Interviewer: The target is a tetratricopeptide TPR_2 repeat protein from Chthoniobacter flavus: MRLAPEASLGWLILGIVQYDRTRYDNALASLAQAAVLDPRNAMVHQYLGVTIGQKGWYSGAEDEMRKAIELDPSYAQAHFNLAVFYLQRNPPAVELARRHYERALELGAAPDPDVEKSLTPPKQ

The starting binder is a nanobody: DVQLQASGGGSVQAGGSLRLSCVASQNISNFLFLGWYRQVPGSQRERVALIANDITDYAGSVEGRFTISRDNAKNSIYLQMNNLKPEDSAVYYCRASNFNEYWGQGTQVTVSS

Predicted complex (target, then binder):
């Protein structure tokens, strides 16, 4: 147990650095390995989901954010990112996005004017 | 749109200290990746320090000497640089990102022998 979480952390750090360098395919591989080694780490699932979302694979990104929230229901960043991904659907899942955005705010996330603009209903 | 304003650079003798600051025009608490980078003319920008949630990572050349931190209430990211060396001389840039990335304008650090 202790060795697997520590090895997973190394892959998580590598994936974060690779993402930061815009090496998204490499980041995806590293974060997937982190998830294999520590599958109950909400942070790993969040960064994996963000990386999947960067590639435009929004359904997979949503799945990973839901896993992160399932593992840590008070994870403000995961609620925030899930709201963003719901807004990427066609059509946008506005009410699902609003619920998670409001939950993120309750948990201490900062208000985001761009997300709030996207939550405004379209004019009829 | 997010703007980052870096400051705190200057000239210092080797062994000295500087603290860089970067103030964001919007809340930094939602960014997943915050960092400091540096660039010497003619070279690519290199990562100096990264903070993501509770995880920090440093370039090997600065580990033990530099510390990245943030203050979400002040929308600010910091780099404490101790025991500075001439090879630390560079323009230092702060960075914040999620899906989009934002860069500060840079602040010059010059370390004399």
């Amino acid at each position: 147990m202790r060795l697997a979480p520590e090895a997973s952390l190394g892959w998580l750090i590598l994936g974060i650095v690779q993402y930061d360098r815009t090496r998204y395919d490499n980041a995806l591989a590293s974060l997937a390995q982190a998830a294999v080694l520590d599958p109950r780490n909400a942070m790993v699932h969040q960064y994996l989901g963000v990386t999947i979302g960067q590639k435009g694979w929004y359904s997979g990104a949503e799945d990973e954010m839901r896993k992160a929230i399932e593992l840590d229901p008070s994870y403000a960043q995961a609620h925030f990112n899930l709201a963003v991904f719901y807004l990427q659907r066609n059509p946008p899942a506005v009410e699902l996005a609003r619920r998670h955005y409001e939950r993120a705010l309750e948990l201490g996330a900062a208000p985001d004017p761009d997300v709030e603009k996207s939550l405004t209903p379209p004019k009829q | 749109d997010v703007q980052l304003q870096a400051s705190g650079g200057g000239s210092v003798q080797a062994g000295g200290s500087l603290r860089l600051s970067c103030v964001a025009s919007q809340n930094i608490s939602n960014f997943l990746f915050l960092g400091w980078y540096r660039q010497v003319p003619g070279s690519q920008r290199e990562r100096v320090a990264l903070i993501a949630n509770d995880i920090t990572d440093y370039a090997g050349s600065v580990e033990g000497r530099f510390t990245i931190s943030r203050d979400n209430a002040k929308n600010s990211i910091y780099l404490q640089m101790n025991n500075l060396k001439p090879e630390d001389s560079a323009v230092y840039y702060c960075r914040a990102s999620n899906f989009n990335e934002y860069w500060g304008q840079g602040t010059q650090v010059t370390v004399s022998s």

Numbering each chain sequentially, how do they sit together?

Designer: All structures and outcomes here are computed, not measured. The nanobody lies across the target's helices. CDR1's Leu32 and Phe33 meet target Tyr47, while CDR2 covers a hydrophobic patch around target Ile13 and Ile16. In CDR3, Arg95 forms a salt bridge with target Asp20, and Phe99 rests against target Val50, Gln54 and Phe85.

Interviewer: Is the target predicted to be held more firmly with isoleucine in place of Leu32?

Designer: No, less firmly. Leu32 touches target Tyr47, Val50 and Gln77, and its backbone hydrogen-bonds to that tyrosine. The isoleucine design has no reliable pose, perhaps because branching near the backbone fits poorly here.

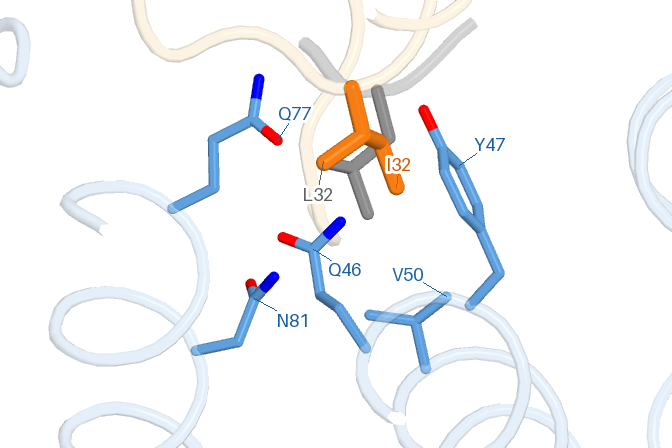
Isoleucine replacing Leu32 near target Tyr47 and Val50, with old side chains gray, new ones orange and target residues blue. The close-ups each come from a single predicted structure, whose polar contacts are dashed; the discussion ignores those that don't recur across predictions.

Interviewer: What is your estimate for alanine in place of Leu32 and phenylalanine in place of Ala52?

Designer: Predicted binding weakens greatly, leaving no dependable pose. Shrinking Leu32 could leave a gap, while a ring could crowd the spot where CDR2's Ala52 meets target Ile16 and Tyr47.

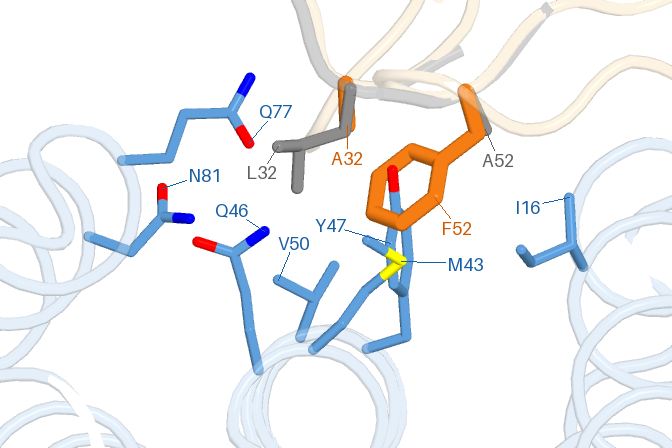
Ala32 and Phe52, overlaid on the earlier pose, near target Ile16 and Tyr47.

Interviewer: Is modelled binding worse or better with glutamate in place of Ala52, histidine in place of Asp57 and valine in place of Asn100?

Designer: Far worse, with the pose uncertain. Glutamate may bury a charge beside target Ile16, but Asp57's contacts with target Ile13 and Val17 are also at stake. CDR3's Asn100 has no stable contact to lose.

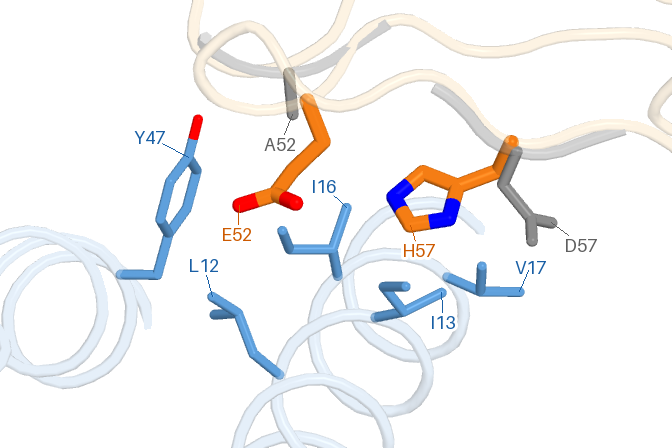
Glu52 and His57, overlaid on the earlier pose, near target Ile13, Ile16 and Val17.

Interviewer: Would valine in place of Phe99 give a firmer predicted hold?

Designer: No, about as firm. Valine gives up target Val50 and Gln54, keeps Phe85, and picks up Asn81 and Val84. A smaller hydrophobic group apparently suffices, so the starting design remains the incumbent.

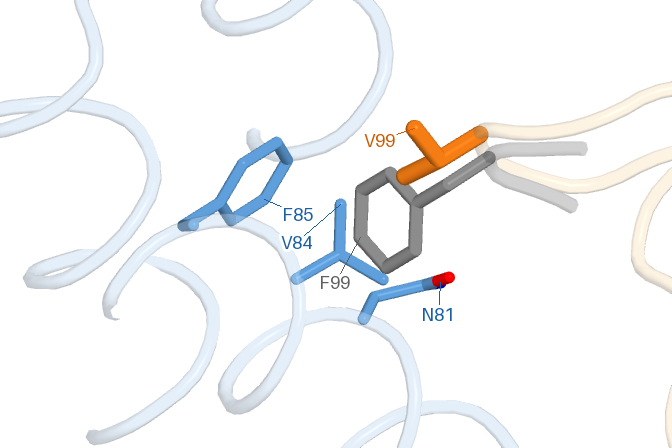
Valine replacing Phe99 by target Asn81, Val84 and Phe85, with the old binder overlaid on the new pose.

Interviewer: What do you expect from leucine in place of Asn30 and serine in place of Ala52?

Designer: Stronger binding, by this estimate, and both changes carry forward. In CDR1, Leu30 trades a hydrogen bond to target Ala110's backbone for contact with Ala109. Ser52 adds a hydrogen bond to target Tyr47, plausibly a good use of a small hydroxyl, though this design cannot apportion the credit.

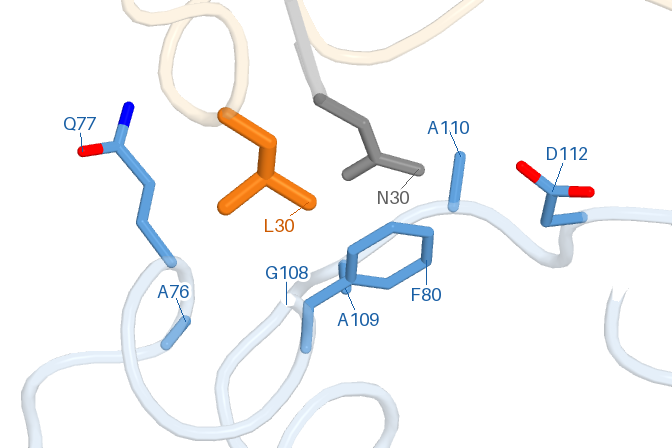
Leucine replacing Asn30 near target Phe80, Ala109 and Ala110.

Interviewer: Is the prediction worse or better with methionine in place of both Phe33 and Ile55?

Designer: Much worse, and no convincing pose emerges. In the incumbent, Phe33 lies against target Ile16, Tyr19 and Tyr47, and CDR2's Ile55 against target Leu12 and Ile13. Flexible methionines may fill these sites less snugly.

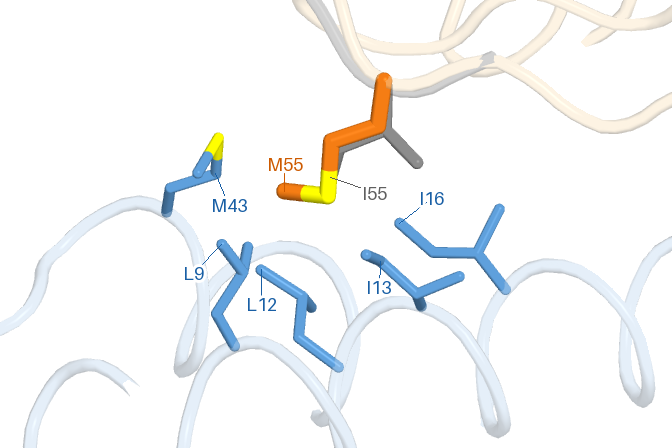
Methionine replacing Ile55, overlaid on the earlier pose, near target Leu12 and Ile13.

Interviewer: Is the modelled hold firmer with asparagine in place of Phe99 and aspartate in place of Asn100?

Designer: No, far less firm, without a trustworthy pose. Phe99 now covers target Gly53, Gln54, Val84 and Phe85. A polar amide probably suits that largely greasy surface poorly, although the added charge could also matter.

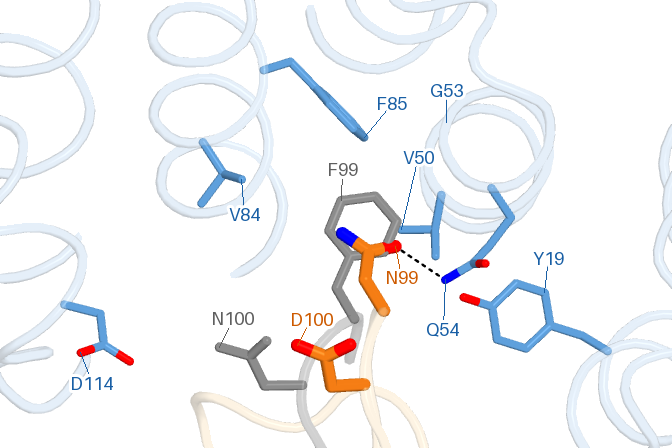
Asn99 and Asp100 with target Val84, Phe85 and Asp114.

Interviewer: How would you estimate alanine in place of Ser52?

Designer: It weakens predicted binding. Alanine touches target Ile16 and Tyr47 but cannot keep serine's hydrogen bond to the tyrosine. This reversal isolates position 52 and suggests the hydroxyl is useful.

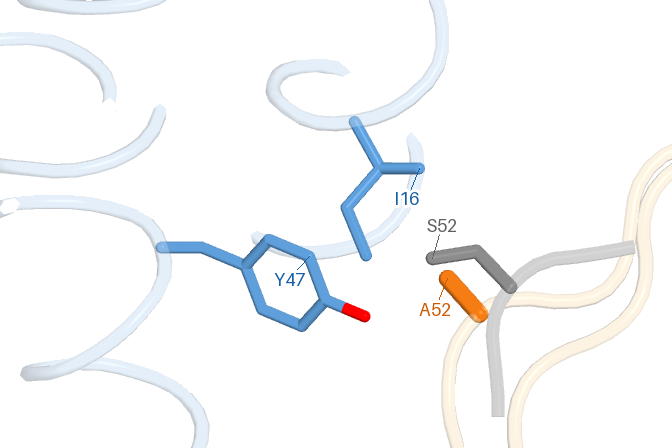
Alanine replacing Ser52 beside target Ile16 and Tyr47.

Interviewer: Is computed binding worse or better with leucine in place of Phe31 and glutamine in place of Asn100?

Designer: Neither, so the incumbent stays. CDR1's Phe31 only grazes target Gln77, and neither new side chain makes a lasting contact, so little seems to be lost or gained.

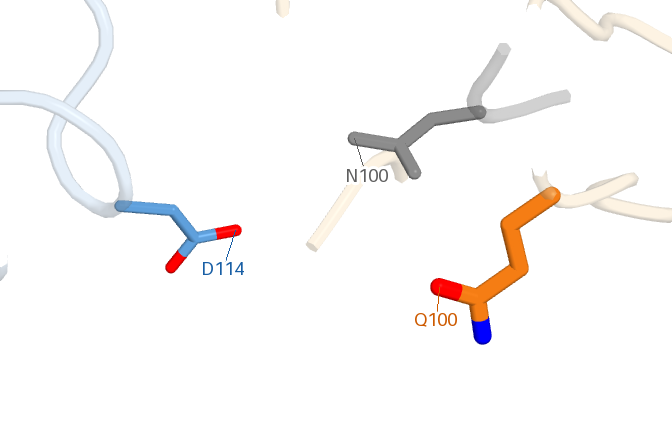
Glutamine replacing Asn100, with target Asp114.

Interviewer: Do arginine in place of Leu30 and threonine in place of Ser97 tighten the predicted hold?

Designer: No, it is about as firm, and neither is kept. Arg30 exchanges contact with target Ala109 for a salt bridge to Asp112, possibly an even trade. CDR3 position 97 has no persistent contact either way.

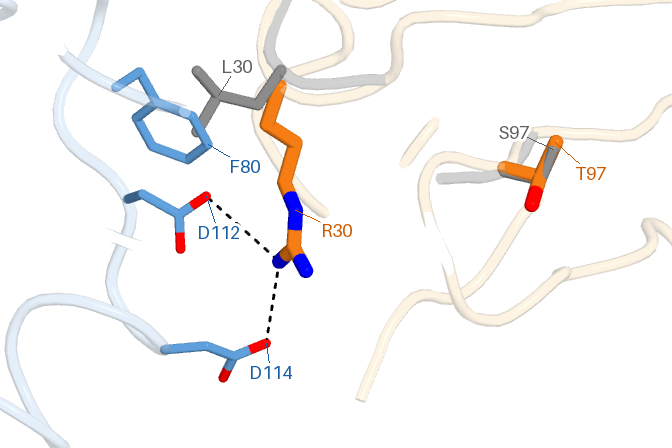
Arg30 and Thr97 with target Phe80, Asp112 and Asp114, the old binder overlaid on the new pose.

Interviewer: What is your estimate for leucine in place of Phe31 and tyrosine in place of Ser52?

Designer: Much weaker predicted binding, with no settled pose. Leu31 is tolerated in an earlier design, so suspicion falls on tyrosine, probably too bulky where serine bonds to target Tyr47.

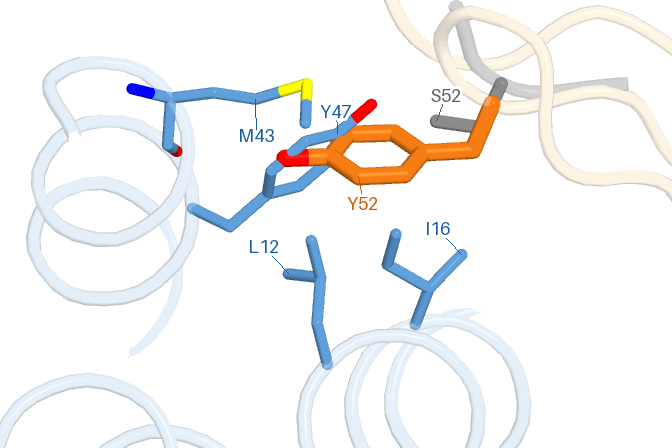
Tyrosine replacing Ser52, overlaid on the earlier pose, near target Ile16, Met43 and Tyr47.

Interviewer: Is modelled binding worse or better with isoleucine in place of Leu30, tryptophan in place of Phe33 and asparagine in place of Phe99?

Designer: Far worse, and the pose is unresolved. Tryptophan may crowd target Ile16 and Tyr19, asparagine again removes a hydrophobic partner for target Phe85, and isoleucine could disturb the contact with target Ala109. Their effects cannot be separated.

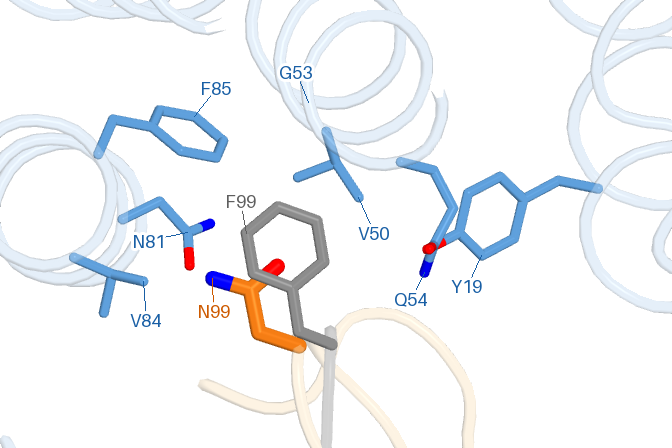
Asparagine replacing Phe99, overlaid on the earlier pose, near target Val84 and Phe85.

Interviewer: Is the target expected to be bound more firmly with isoleucine in place of Phe33?

Designer: Yes, and this becomes the incumbent. Isoleucine keeps target Ile16 and Tyr19 and trades Tyr47 for Asp20. Binder Phe31 also gains a backbone hydrogen bond to target Gln77, so the compact side chain may let CDR1 settle better.

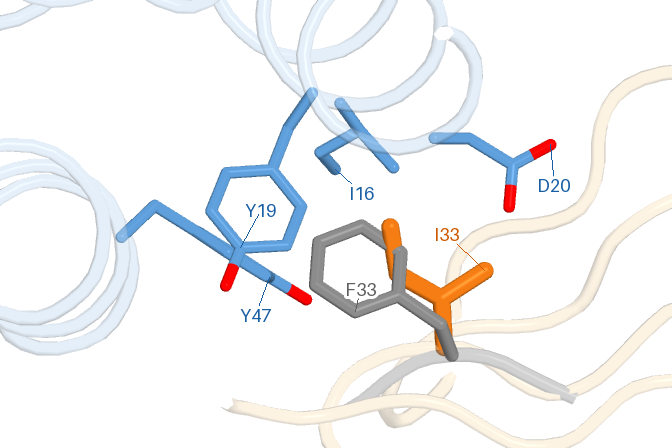
Isoleucine replacing Phe33 among target Ile16, Tyr19, Asp20 and Tyr47.

Interviewer: And your estimate for asparagine in place of Ile33?

Designer: Predicted binding weakens. Asparagine hydrogen-bonds to target Tyr47 but gives up the packing against Ile16, Tyr19 and Asp20, and binder Asn53 loses its own bond to Tyr47. Hydrophobic filling seems worth more here.

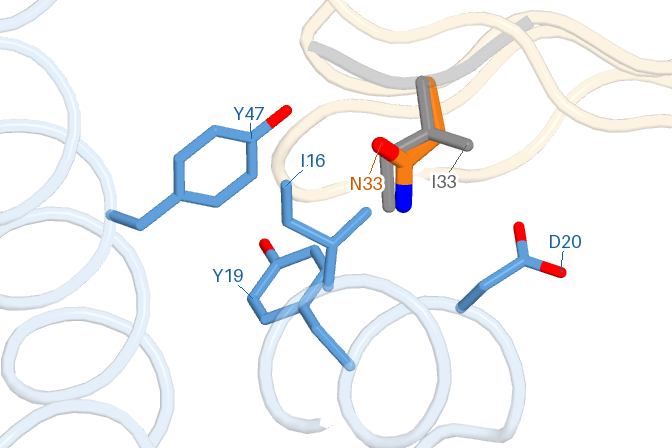
Asparagine replacing Ile33 near target Ile16, Tyr19 and Tyr47.

Interviewer: Is the prediction worse or better with proline in place of Ile55 and tyrosine in place of Ser97?

Designer: Much worse, with no credible pose. Ile55 now covers target Leu9, Leu12, Ile13 and Ile16. Proline could shrink that contact and distort CDR2, while tyrosine adds bulk where serine has no regular partner.

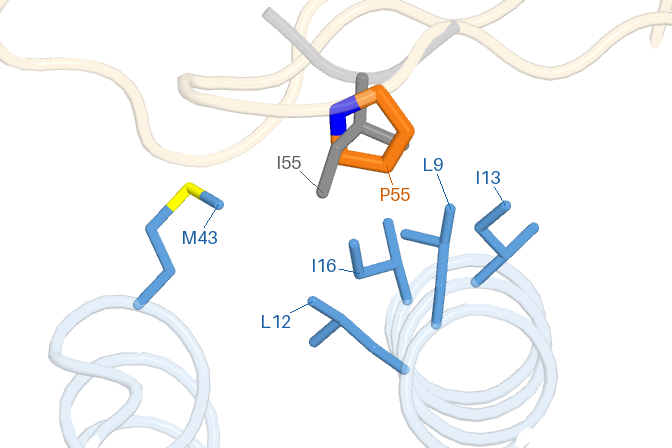
Proline replacing Ile55, overlaid on the earlier pose, near target Leu9, Leu12 and Ile13.

Interviewer: Would histidine in place of Phe31 and tyrosine in place of Arg95 firm up modelled binding?

Designer: No, it is far less firm, and the pose is in doubt. Tyrosine cannot replace Arg95's salt bridge with target Asp20, a likely cost. Phe31 bonds to target Gln77 through its backbone, so histidine's effect is unclear.

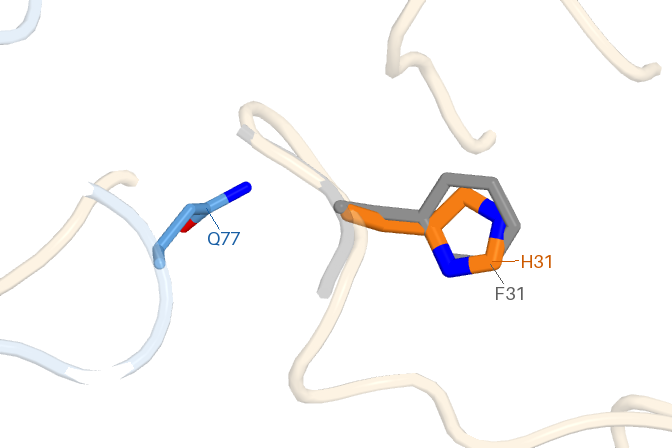
Histidine replacing Phe31, overlaid on the earlier pose, near target Gln77.

Interviewer: What do you estimate for asparagine in place of Leu30, leucine in place of Ile55 and lysine in place of Glu101?

Designer: Predicted binding strengthens greatly, and all three join the incumbent. Asn30 restores the hydrogen bond to target Ala110's backbone. Leu55 keeps target Leu9 and Leu12, exchanging Ile13 and Ile16 for Met43. In CDR3, where Glu101 has no steady partner, Lys101 hydrogen-bonds to target Tyr19 and Tyr24 and lies against Asp20 and Thr22. A positive charge plausibly suits that acidic spot, but no design tests it alone.

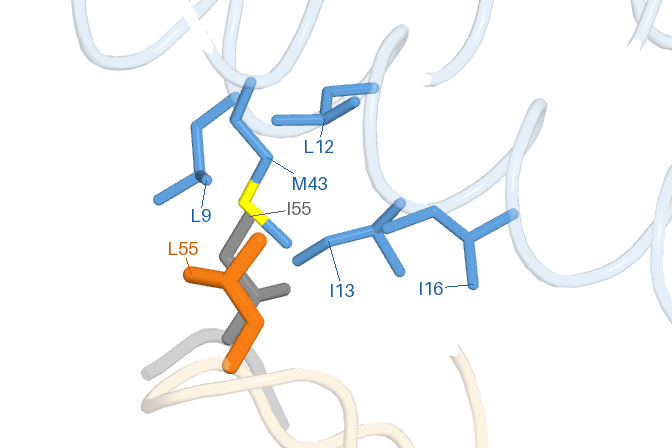
Leucine replacing Ile55 near target Leu9, Leu12 and Met43.

Interviewer: Is computed binding worse or better with aspartate in place of Ser52?

Designer: Worse. Aspartate keeps the hydrogen bond to target Tyr47, but shifts from Ile16 toward Met43, and neighbouring binder Asn53 loses target Met43 and Gln77. The charge or extra size may unsettle this tight site.

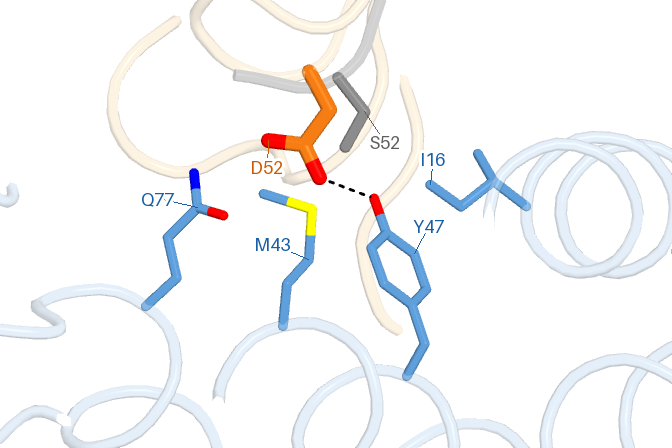
Aspartate replacing Ser52 near target Ile16, Met43 and Tyr47.

Interviewer: Is the predicted hold firmer with phenylalanine in place of Leu32 and glutamine in place of Ser97?

Designer: No, less firm. Gln97 preserves the hydrogen bond Ser97 now makes to target Asp20. Phe32 keeps target Val50 but leaves Tyr47 and Gln77 for Tyr19 and Asn81, losing its backbone hydrogen bond. That makes the ring the likelier cause.

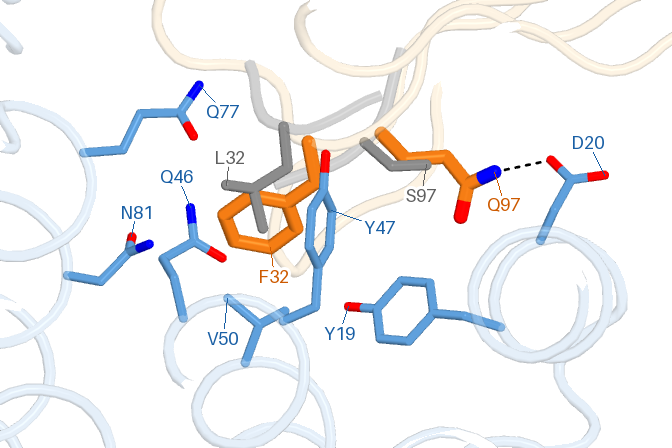
Phe32 and Gln97 among target Tyr19, Asp20, Tyr47 and Val50.

Interviewer: Which design comes out best overall?

Designer: The one carrying Ile33, Ser52, Leu55 and Lys101, with position 30 back to asparagine. It has a confidently modelled interface and is predicted to bind far better than the start: DVQLQASGGGSVQAGGSLRLSCVASQNISNFLILGWYRQVPGSQRERVALISNDLTDYAGSVEGRFTISRDNAKNSIYLQMNNLKPEDSAVYYCRASNFNKYWGQGTQVTVSS

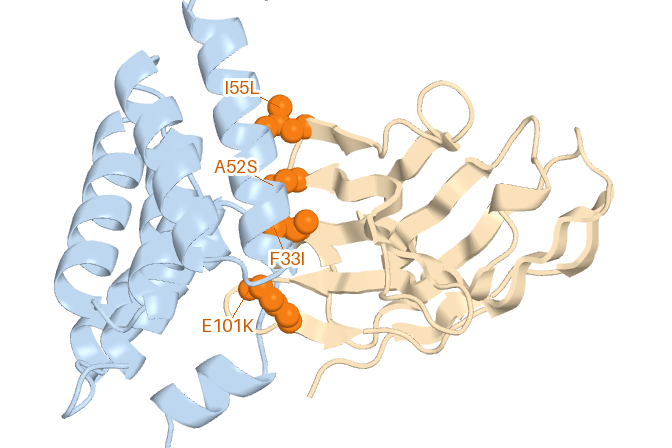
The final complex, target pale blue and binder pale orange, with side chains that differ from the start as orange spheres.

Interviewer: What does this target want from a binder?

Designer: The predictions favor hydrophobic side chains of moderate size at the centre: Leu32 against target Tyr47 and Val50, and Ile33 against target Ile16 and Tyr19. Beside them, position 52 does best with a small, neutral hydrogen-bonding partner for target Tyr47. Leucine or isoleucine at 55 covers target Leu9 and Leu12, and phenylalanine or valine at 99 covers target Phe85. Around target Asp20, they favor the polar network of Tyr37, Arg95, Ser97 and Lys101. Position 30 is more forgiving.

They disfavor replacing Leu32, making 33 polar, and putting bulk or negative charge at 52. Proline at 55, asparagine at 99 and losing Arg95 also look risky, though each appears only alongside other changes.